Engineer: The target is a peptidase C39-like domain-containing protein from Myxococcales: MYEVGLRLAQTPSRYVLEALLDALAWHNAGWYLEQWEARLRPPKSAAAAGVRWTPDAPAVSAEFQDAPLVFERGWASCGPIAAITVGYARAADRARGVSLEDTHHTHRVVLRLQGQPGLQQQWHAYHQAGARLVDPTATMRRV

The starting design is an 89-residue minibinder: SALKRLEDFLFRIKRMKKKLKKLLKAPNSPSIRDDIKKDIKNVDEVIEELERIIESKSKKYPSKGSKGSGRSSFKRFFRAFLSFLLFLD

In silico complex, binder last:
Amino acid sequence: MYEVGLRLAQTPSRYVLEALLDALAWHNAGWYLEQWEARLRPPKSAAAAGVRWTPDAPAVSAEFQDAPLVFERGWASCGPIAAITVGYARAADRARGVSLEDTHHTHRVVLRLQGQPGLQQQWHAYHQAGARLVDPTATMRRV
Amino acid sequence: SALKRLEDFLFRIKRMKKKLKKLLKAPNSPSIRDDIKKDIKNVDEVIEELERIIESKSKKYPSKGSKGSGRSSFKRFFRAFLSFLLFLD
């Protein structure tokens, strides 16, 4: 299984963050569909897999790892965690015949201001499921 | 396949870059223009990293006739593949 990971030294805008997560979620959705075609049933989320949540540190602004990498290494920041959950939801919708253009699952990025000198602002990625906003890290162990 | 999923990822990121470039042509304040330029630089770094990953995997697993002509064919294949998955458990 190929590992796919992206790391940015600086935090891009919320628009770019959400667009990157959207692309990563489609990548994960394709991976889930391939797994189901092969009659495999990987975990539906990072939380279900027992993945540990590693909040972004000031020196690391953003990482974007795909689902097989996250599941293999066992830890992730909020972006990849959300993109796994959104990716699974999109794949499940397609398996039920929902059109590609009609997905109701996406991301919402919220900036968290810390007010400390020299630190970058932190951000957190949520799963936007239609009108509901879900924190995919809410039940996960923090590292 | 991982290569096909990576090429789709790259395509989506390049499409986002085109949208950012269109925004840069609109009338904007200097601070908004600077923010858009920073975003384009970040997106270019992503594009470069994805291209490195794709090239590395293509050299390890070379595919004849893989030049650019397959993108629209990949999208139709992917959509058809998804339709068949409606009948899997």

How does it sit?

Analyst: All structures and outcomes here are computed, not measured. Binder helix 1 follows a target helix: R5 forms a salt bridge with target E34, while F9, R12, I13, M16 and L20 cover the largely nonpolar face from target H27 to Y15. On helix 2, D39 hydrogen-bonds to target S13, V43 meets target V16, and K57 reaches target Y2.

Engineer: Is K57->Y deleterious to binding?

Analyst: No, it is predicted to be advantageous, and becomes the running best. The lysine rests against target Y2, whereas the tyrosine only grazes target M1. The pose shifts and binder K38 meets target Q10, so the benefit may be indirect.

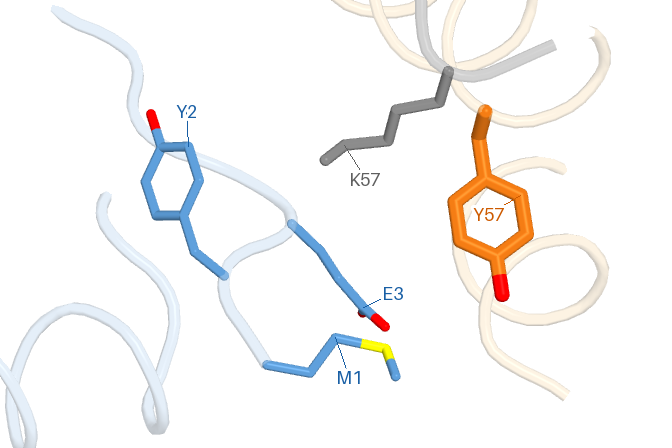
K57->Y near target M1, Y2 and E3, with the old side chain gray, the new one orange and target residues blue. Throughout, dashed lines are the polar contacts of just the one model drawn; the description keeps to bonds found in a majority of the models.

Engineer: How does A2->K compare with the running best?

Analyst: It probably matches it, and is not kept. Alanine at the start of helix 1 hardly reaches the target. Lysine adds a salt bridge to target E3, but binder K38 leaves target Q10, perhaps cancelling the gain.

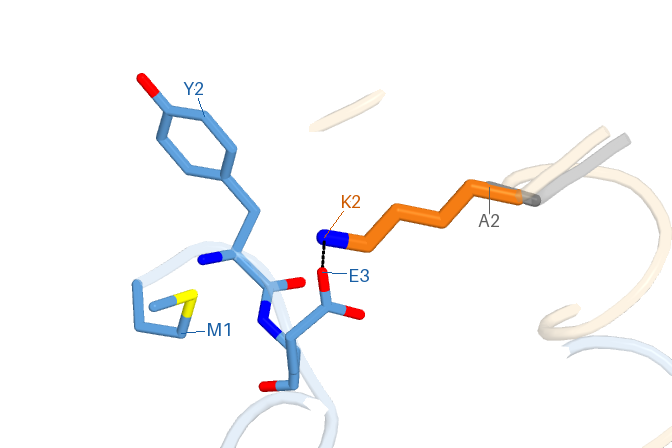
A2->K near target M1, Y2 and E3.

Engineer: What verdict would you give R5->Y?

Analyst: Unfavourable; predicted binding drops sharply. This helix 1 arginine pairs with target E3 and E34 and lies against G30 and W31. The mutant has no reliable placement, perhaps because tyrosine cannot reproduce arginine's long reach and charged tip.

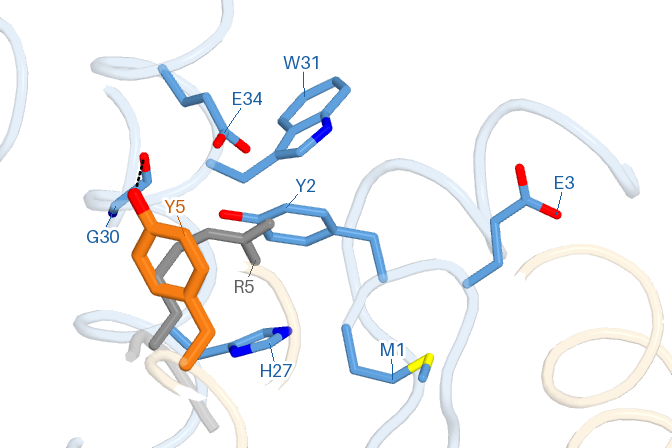
R5->Y near target E3, H27, G30, W31 and E34.

Engineer: Is R5->K with L20->I and F81->I deleterious?

Analyst: Yes, severely so in the prediction. No dependable pose emerges. Beforehand, R5 bridges the target glutamates, binder L20 touches target Y15, and F81 on helix 3 has no stable contact. Positive charge alone may be insufficient at position 5, but the other mutations could be responsible.

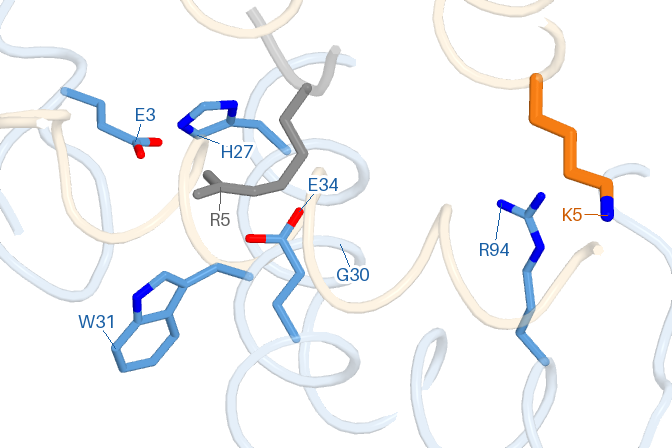
R5->K, overlaid on the earlier pose, near target E3, H27, W31 and E34.

Engineer: Evaluate R5->D, R12->Y and I53->D against the running best.

Analyst: This mutant probably underperforms it by far, and cannot be placed with confidence. R12 normally lies on target A23 and W26, while I53 skims target E3. Aspartates at 5 and 53 plausibly repel the target's glutamates, though no mutation is isolated.

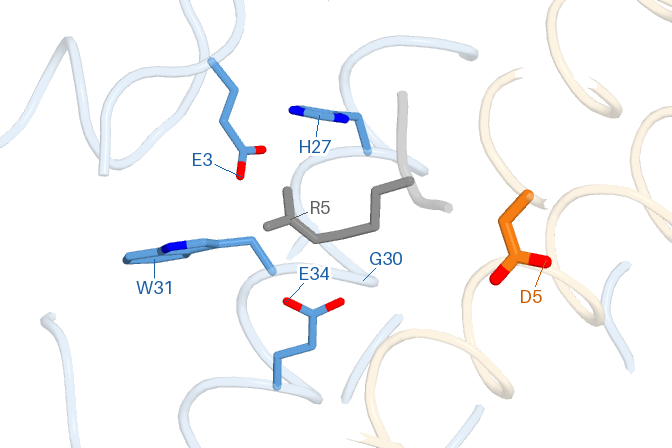
R5->D, overlaid on the earlier pose, near target E3, H27, W31 and E34.

Engineer: What is your verdict on L20->E, K38->H and V46->I?

Analyst: Unfavourable; modelled binding goes down. Binder E20 keeps target Y15 and adds V16, and H38 retains target Q10. Position 46 trades target L20 for L6 while keeping L8. As the pose shifts, binder N42 gains target L8 and V43 loses target V16. Extra bulk at 46 or charge beside a valine could be the cost.

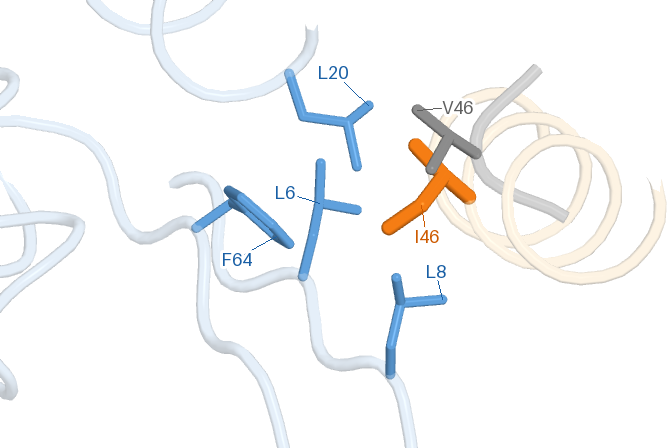
V46->I near target L6, L8, L20 and F64.

Engineer: Do R12->G, D39->V and L50->I harm binding?

Analyst: Yes, the predicted harm is large, with no trustworthy pose. Glycine removes the side chain covering target A23 and W26 and may loosen helix 1. Valine cannot make D39's hydrogen bonds to target S13. Binder L50 only brushes target V4, but the blame cannot be divided.

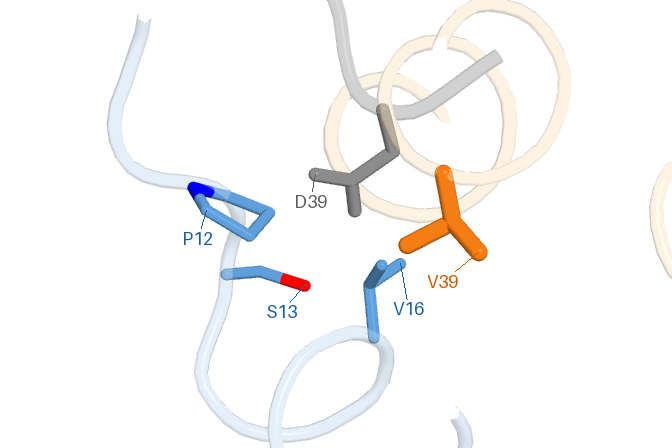
D39->V, overlaid on the earlier pose, near target P12, S13 and V16.

Engineer: How do D39->N, E45->I and L88->F compare with the running best?

Analyst: They probably fall far below it. In a different pose, N39 keeps target V16 but loses the hydrogen bonds to S13. Position 45 gives up faint contact with target L8 and A9, and 88 on helix 3 has no lasting contact either way. Position 39 is the likeliest cause.

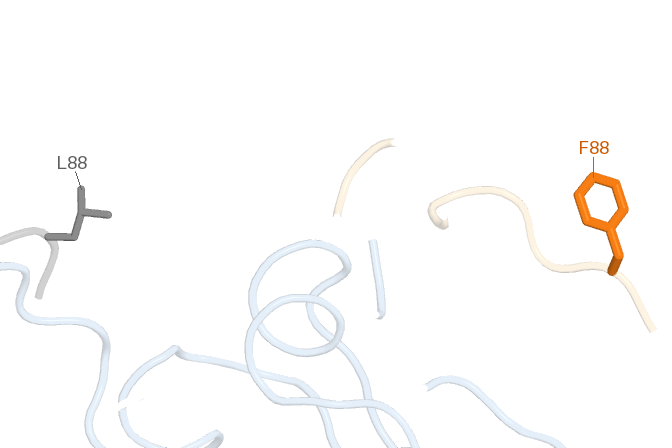
L88->F, with the old binder overlaid on the new pose and no target residue close enough to draw.

Engineer: What verdict does L6->Y get?

Analyst: Unfavourable; predicted binding falls. Both side chains rest on target H27 from helix 1, and tyrosine adds a hydrogen bond to target D66. These contacts do not explain the decline.

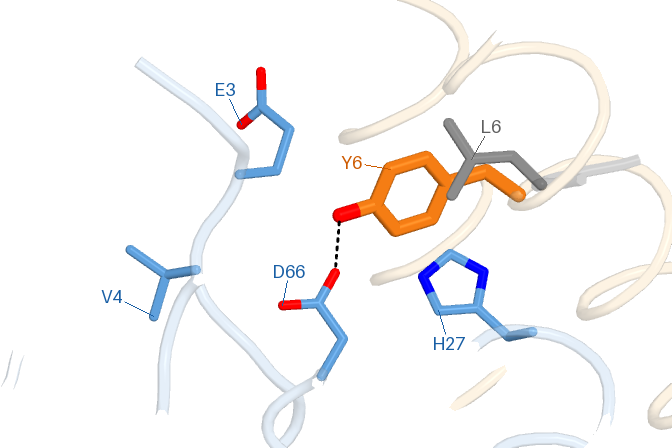
L6->Y near target E3, V4, H27 and D66.

Engineer: Is F81->V deleterious?

Analyst: No, it is predicted to be neutral, and is not kept. Valine reaches target L33 where phenylalanine has no consistent partner, while binder K38 loses target Q10. This helix 3 position seems to contribute little.

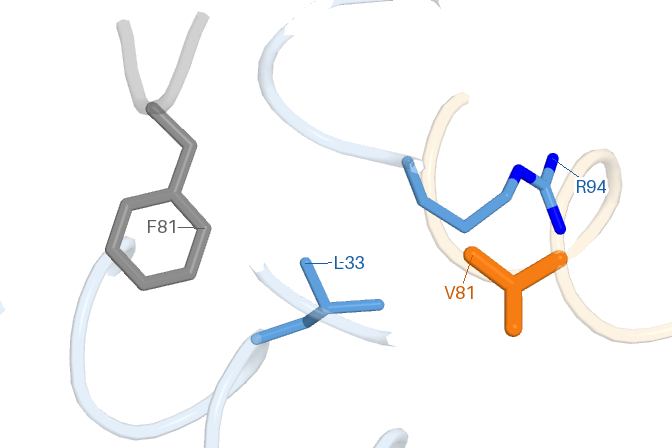
F81->V near target L33 and R94, with the old binder overlaid on the new pose.

Engineer: Evaluate L6->F, M16->F and E49->Q.

Analyst: Together they probably outperform the running best, and they join Y57. F6 keeps target H27 and adds V4. Q49 stays on target L6 and hydrogen-bonds to the backbone of R7, while in the shifted pose binder E45 bonds to the backbone of target A9. F16 keeps target V16 and A19 but loses Y15 and L20, and binder L20 also leaves Y15. A better grip along the target strand may outweigh those losses, though credit belongs to the set.

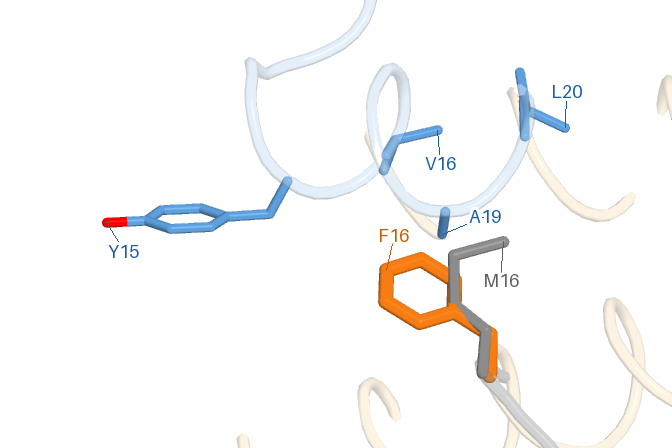
M16->F near target Y15, V16, A19 and L20.

Engineer: What is the verdict on F9->L?

Analyst: Unfavourable; computed binding falls steeply. From helix 1, F9 spans target L6, A23, L24 and H27, whereas leucine reaches only A23 and H27. The pose moves, and binder I13 loses target A23. The ring seems necessary to fill the space between the target's strand and helix.

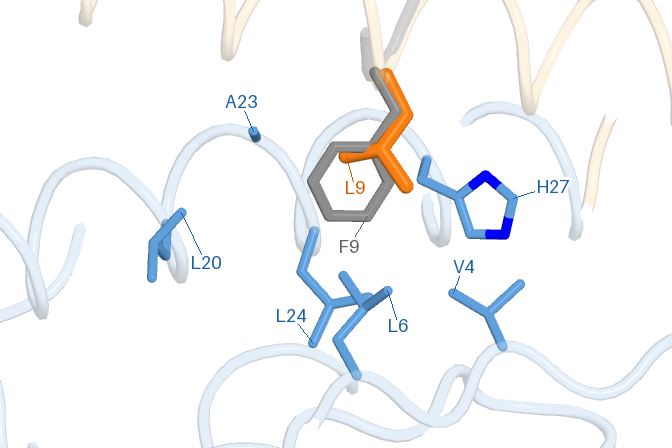
F9->L near target L6, A23, L24 and H27.

Engineer: Does V43->E hurt binding?

Analyst: Yes, it is predicted to hurt greatly. Valine sits against target V16, while glutamate scarcely meets target V16 or L20. The binder shifts, bringing F6 to target Y2. Burying a charge on this nonpolar patch is probably too costly.

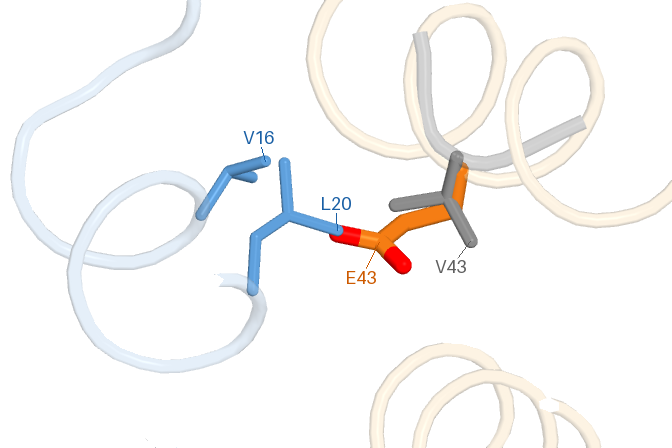
V43->E near target V16 and L20.

Engineer: How do R12->W, N42->L and L82->Y fare against the running best?

Analyst: They probably trail it by a wide margin. W12 loses target W26 and only grazes A23, which binder I13 also leaves as the pose shifts. L42 adds target L8 and Q10 to P12, and position 82 remains without a regular partner. The losses along helix 1 may dominate.

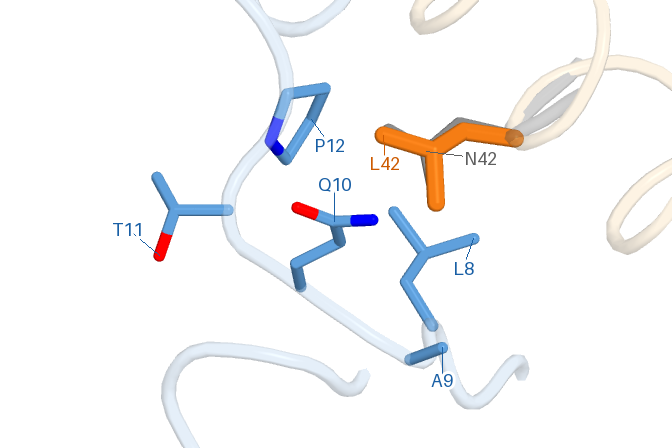
N42->L near target L8, Q10 and P12.

Engineer: How would you judge F9->T, D39->H and F78->W?

Analyst: Very unfavourable; expected binding drops a long way. T9 hydrogen-bonds to target H27 but gives up the ring's broad packing. H39 holds target S13 and V16 without the backbone bond, and W78 on helix 3 newly meets target F64 in a different pose. Shrinking F9 is a plausible cause, given the leucine result.

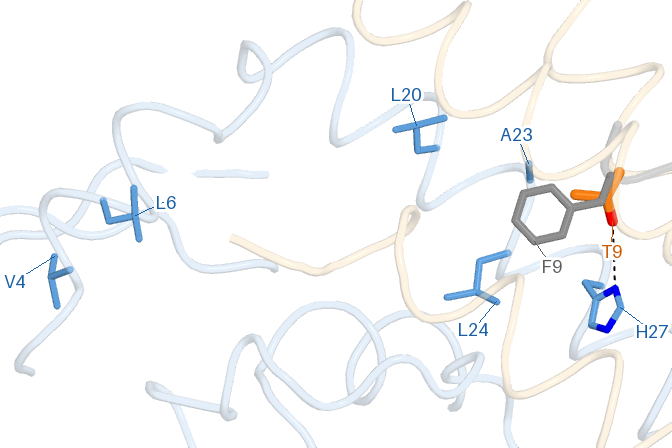
F9->T near target L6, A23, L24 and H27.

Engineer: Are D39->N, R79->N and S83->L deleterious?

Analyst: Yes, strongly, by prediction. N39 keeps target V16 and a hydrogen bond to S13, but loses the bond to its backbone. The pose shifts and binder V43 leaves target V16. Positions 79 and 83 on helix 3 have no stable contact before or after, so suspicion falls on position 39.

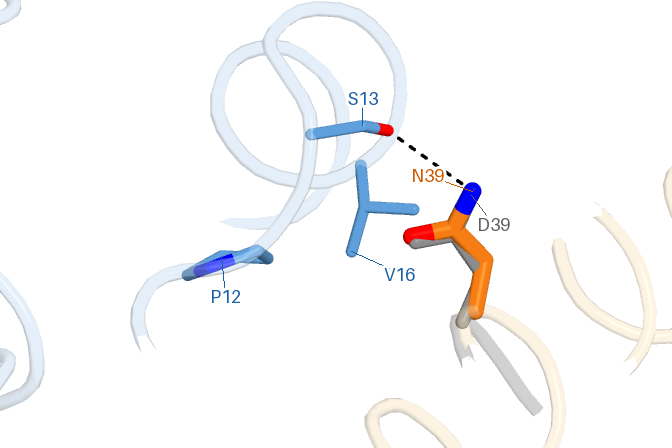
D39->N near target P12, S13 and V16.

Engineer: Evaluate D39->S against the running best.

Analyst: It probably underperforms badly. Serine loses the hydrogen bonds to target S13 and hardly reaches S13 or V16. The binder moves, and its V43 again leaves target V16. Aspartate's reach and charge apparently hold helix 2 near the start of the target helix.

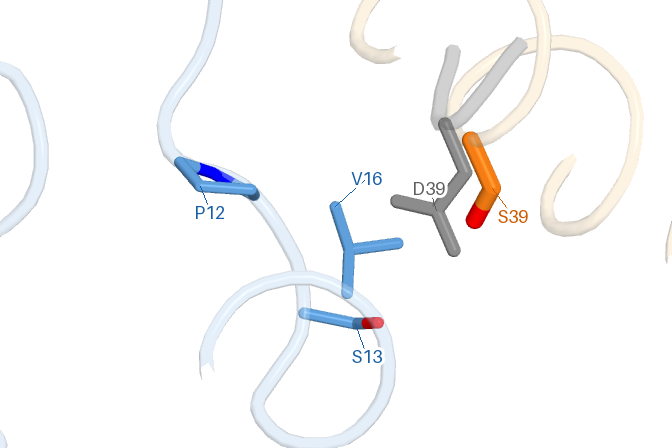
D39->S near target P12, S13 and V16.

Engineer: What verdict would you give L23->E, V46->A and K60->F?

Analyst: Favourable; predicted binding goes up, and all three are kept. Where L23 on helix 1 has no firm contact, E23 lies against target Y15 and hydrogen-bonds to it. Binder K19 and L20 also engage that tyrosine, and F6 gains target Y2. A46 retains target L20, while position 60 stays unengaged. Binder I13 loses target A23, Q49 loses target L6, and D39 loses its bond to the S13 backbone, so that bond appears dispensable. The cluster around Y15 may explain the gain, but no mutation is tested alone.

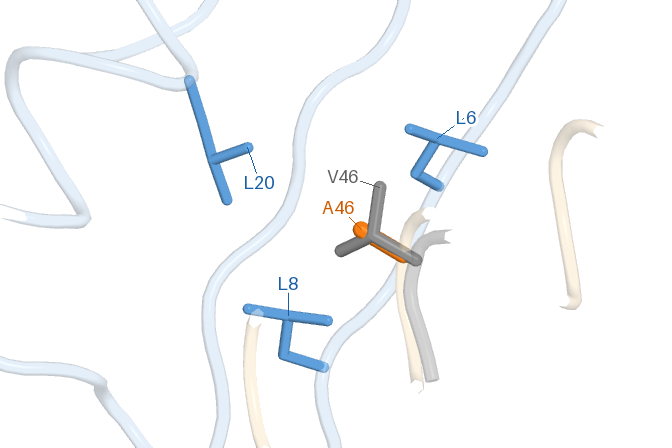
V46->A near target L6, L8 and L20.

Engineer: Which design is best overall?

Analyst: The one carrying L6->F, M16->F, L23->E, V46->A, E49->Q, K57->Y and K60->F. It is predicted to be far better than the start, with a confidently modelled interface: SALKRFEDFLFRIKRFKKKLKKELKAPNSPSIRDDIKKDIKNVDEAIEQLERIIESYSKFYPSKGSKGSGRSSFKRFFRAFLSFLLFLD

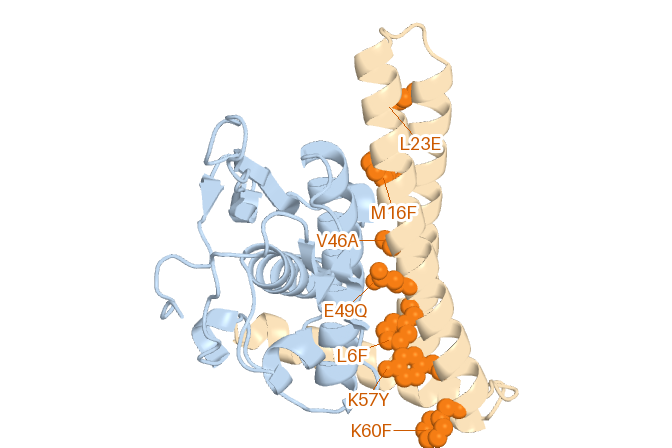
The final complex, with the target pale blue, the binder pale orange and side chains that differ from the start as orange spheres.

Engineer: What does this target want from a binder?

Analyst: The predictions favour four anchors, each supported by a single mutation: arginine at 5 beside target E34, phenylalanine at 9 between the target's strand and helix, aspartate at 39 on target S13, and nonpolar valine at 43 on target V16. Tyrosine at 57 also helps, and ends up against target Y2 and bonded to the E3 backbone.

On evidence from grouped mutations only, they favour keeping R12, with phenylalanines at 6 and 16, a small residue at 46, glutamine at 49 for the target's strand backbone, and glutamate at 23 for target Y15.

They disfavour replacing the anchors, putting negative charge at 43, or using tyrosine at 6. Added contacts elsewhere do not make up for a lost anchor in any of these mutants.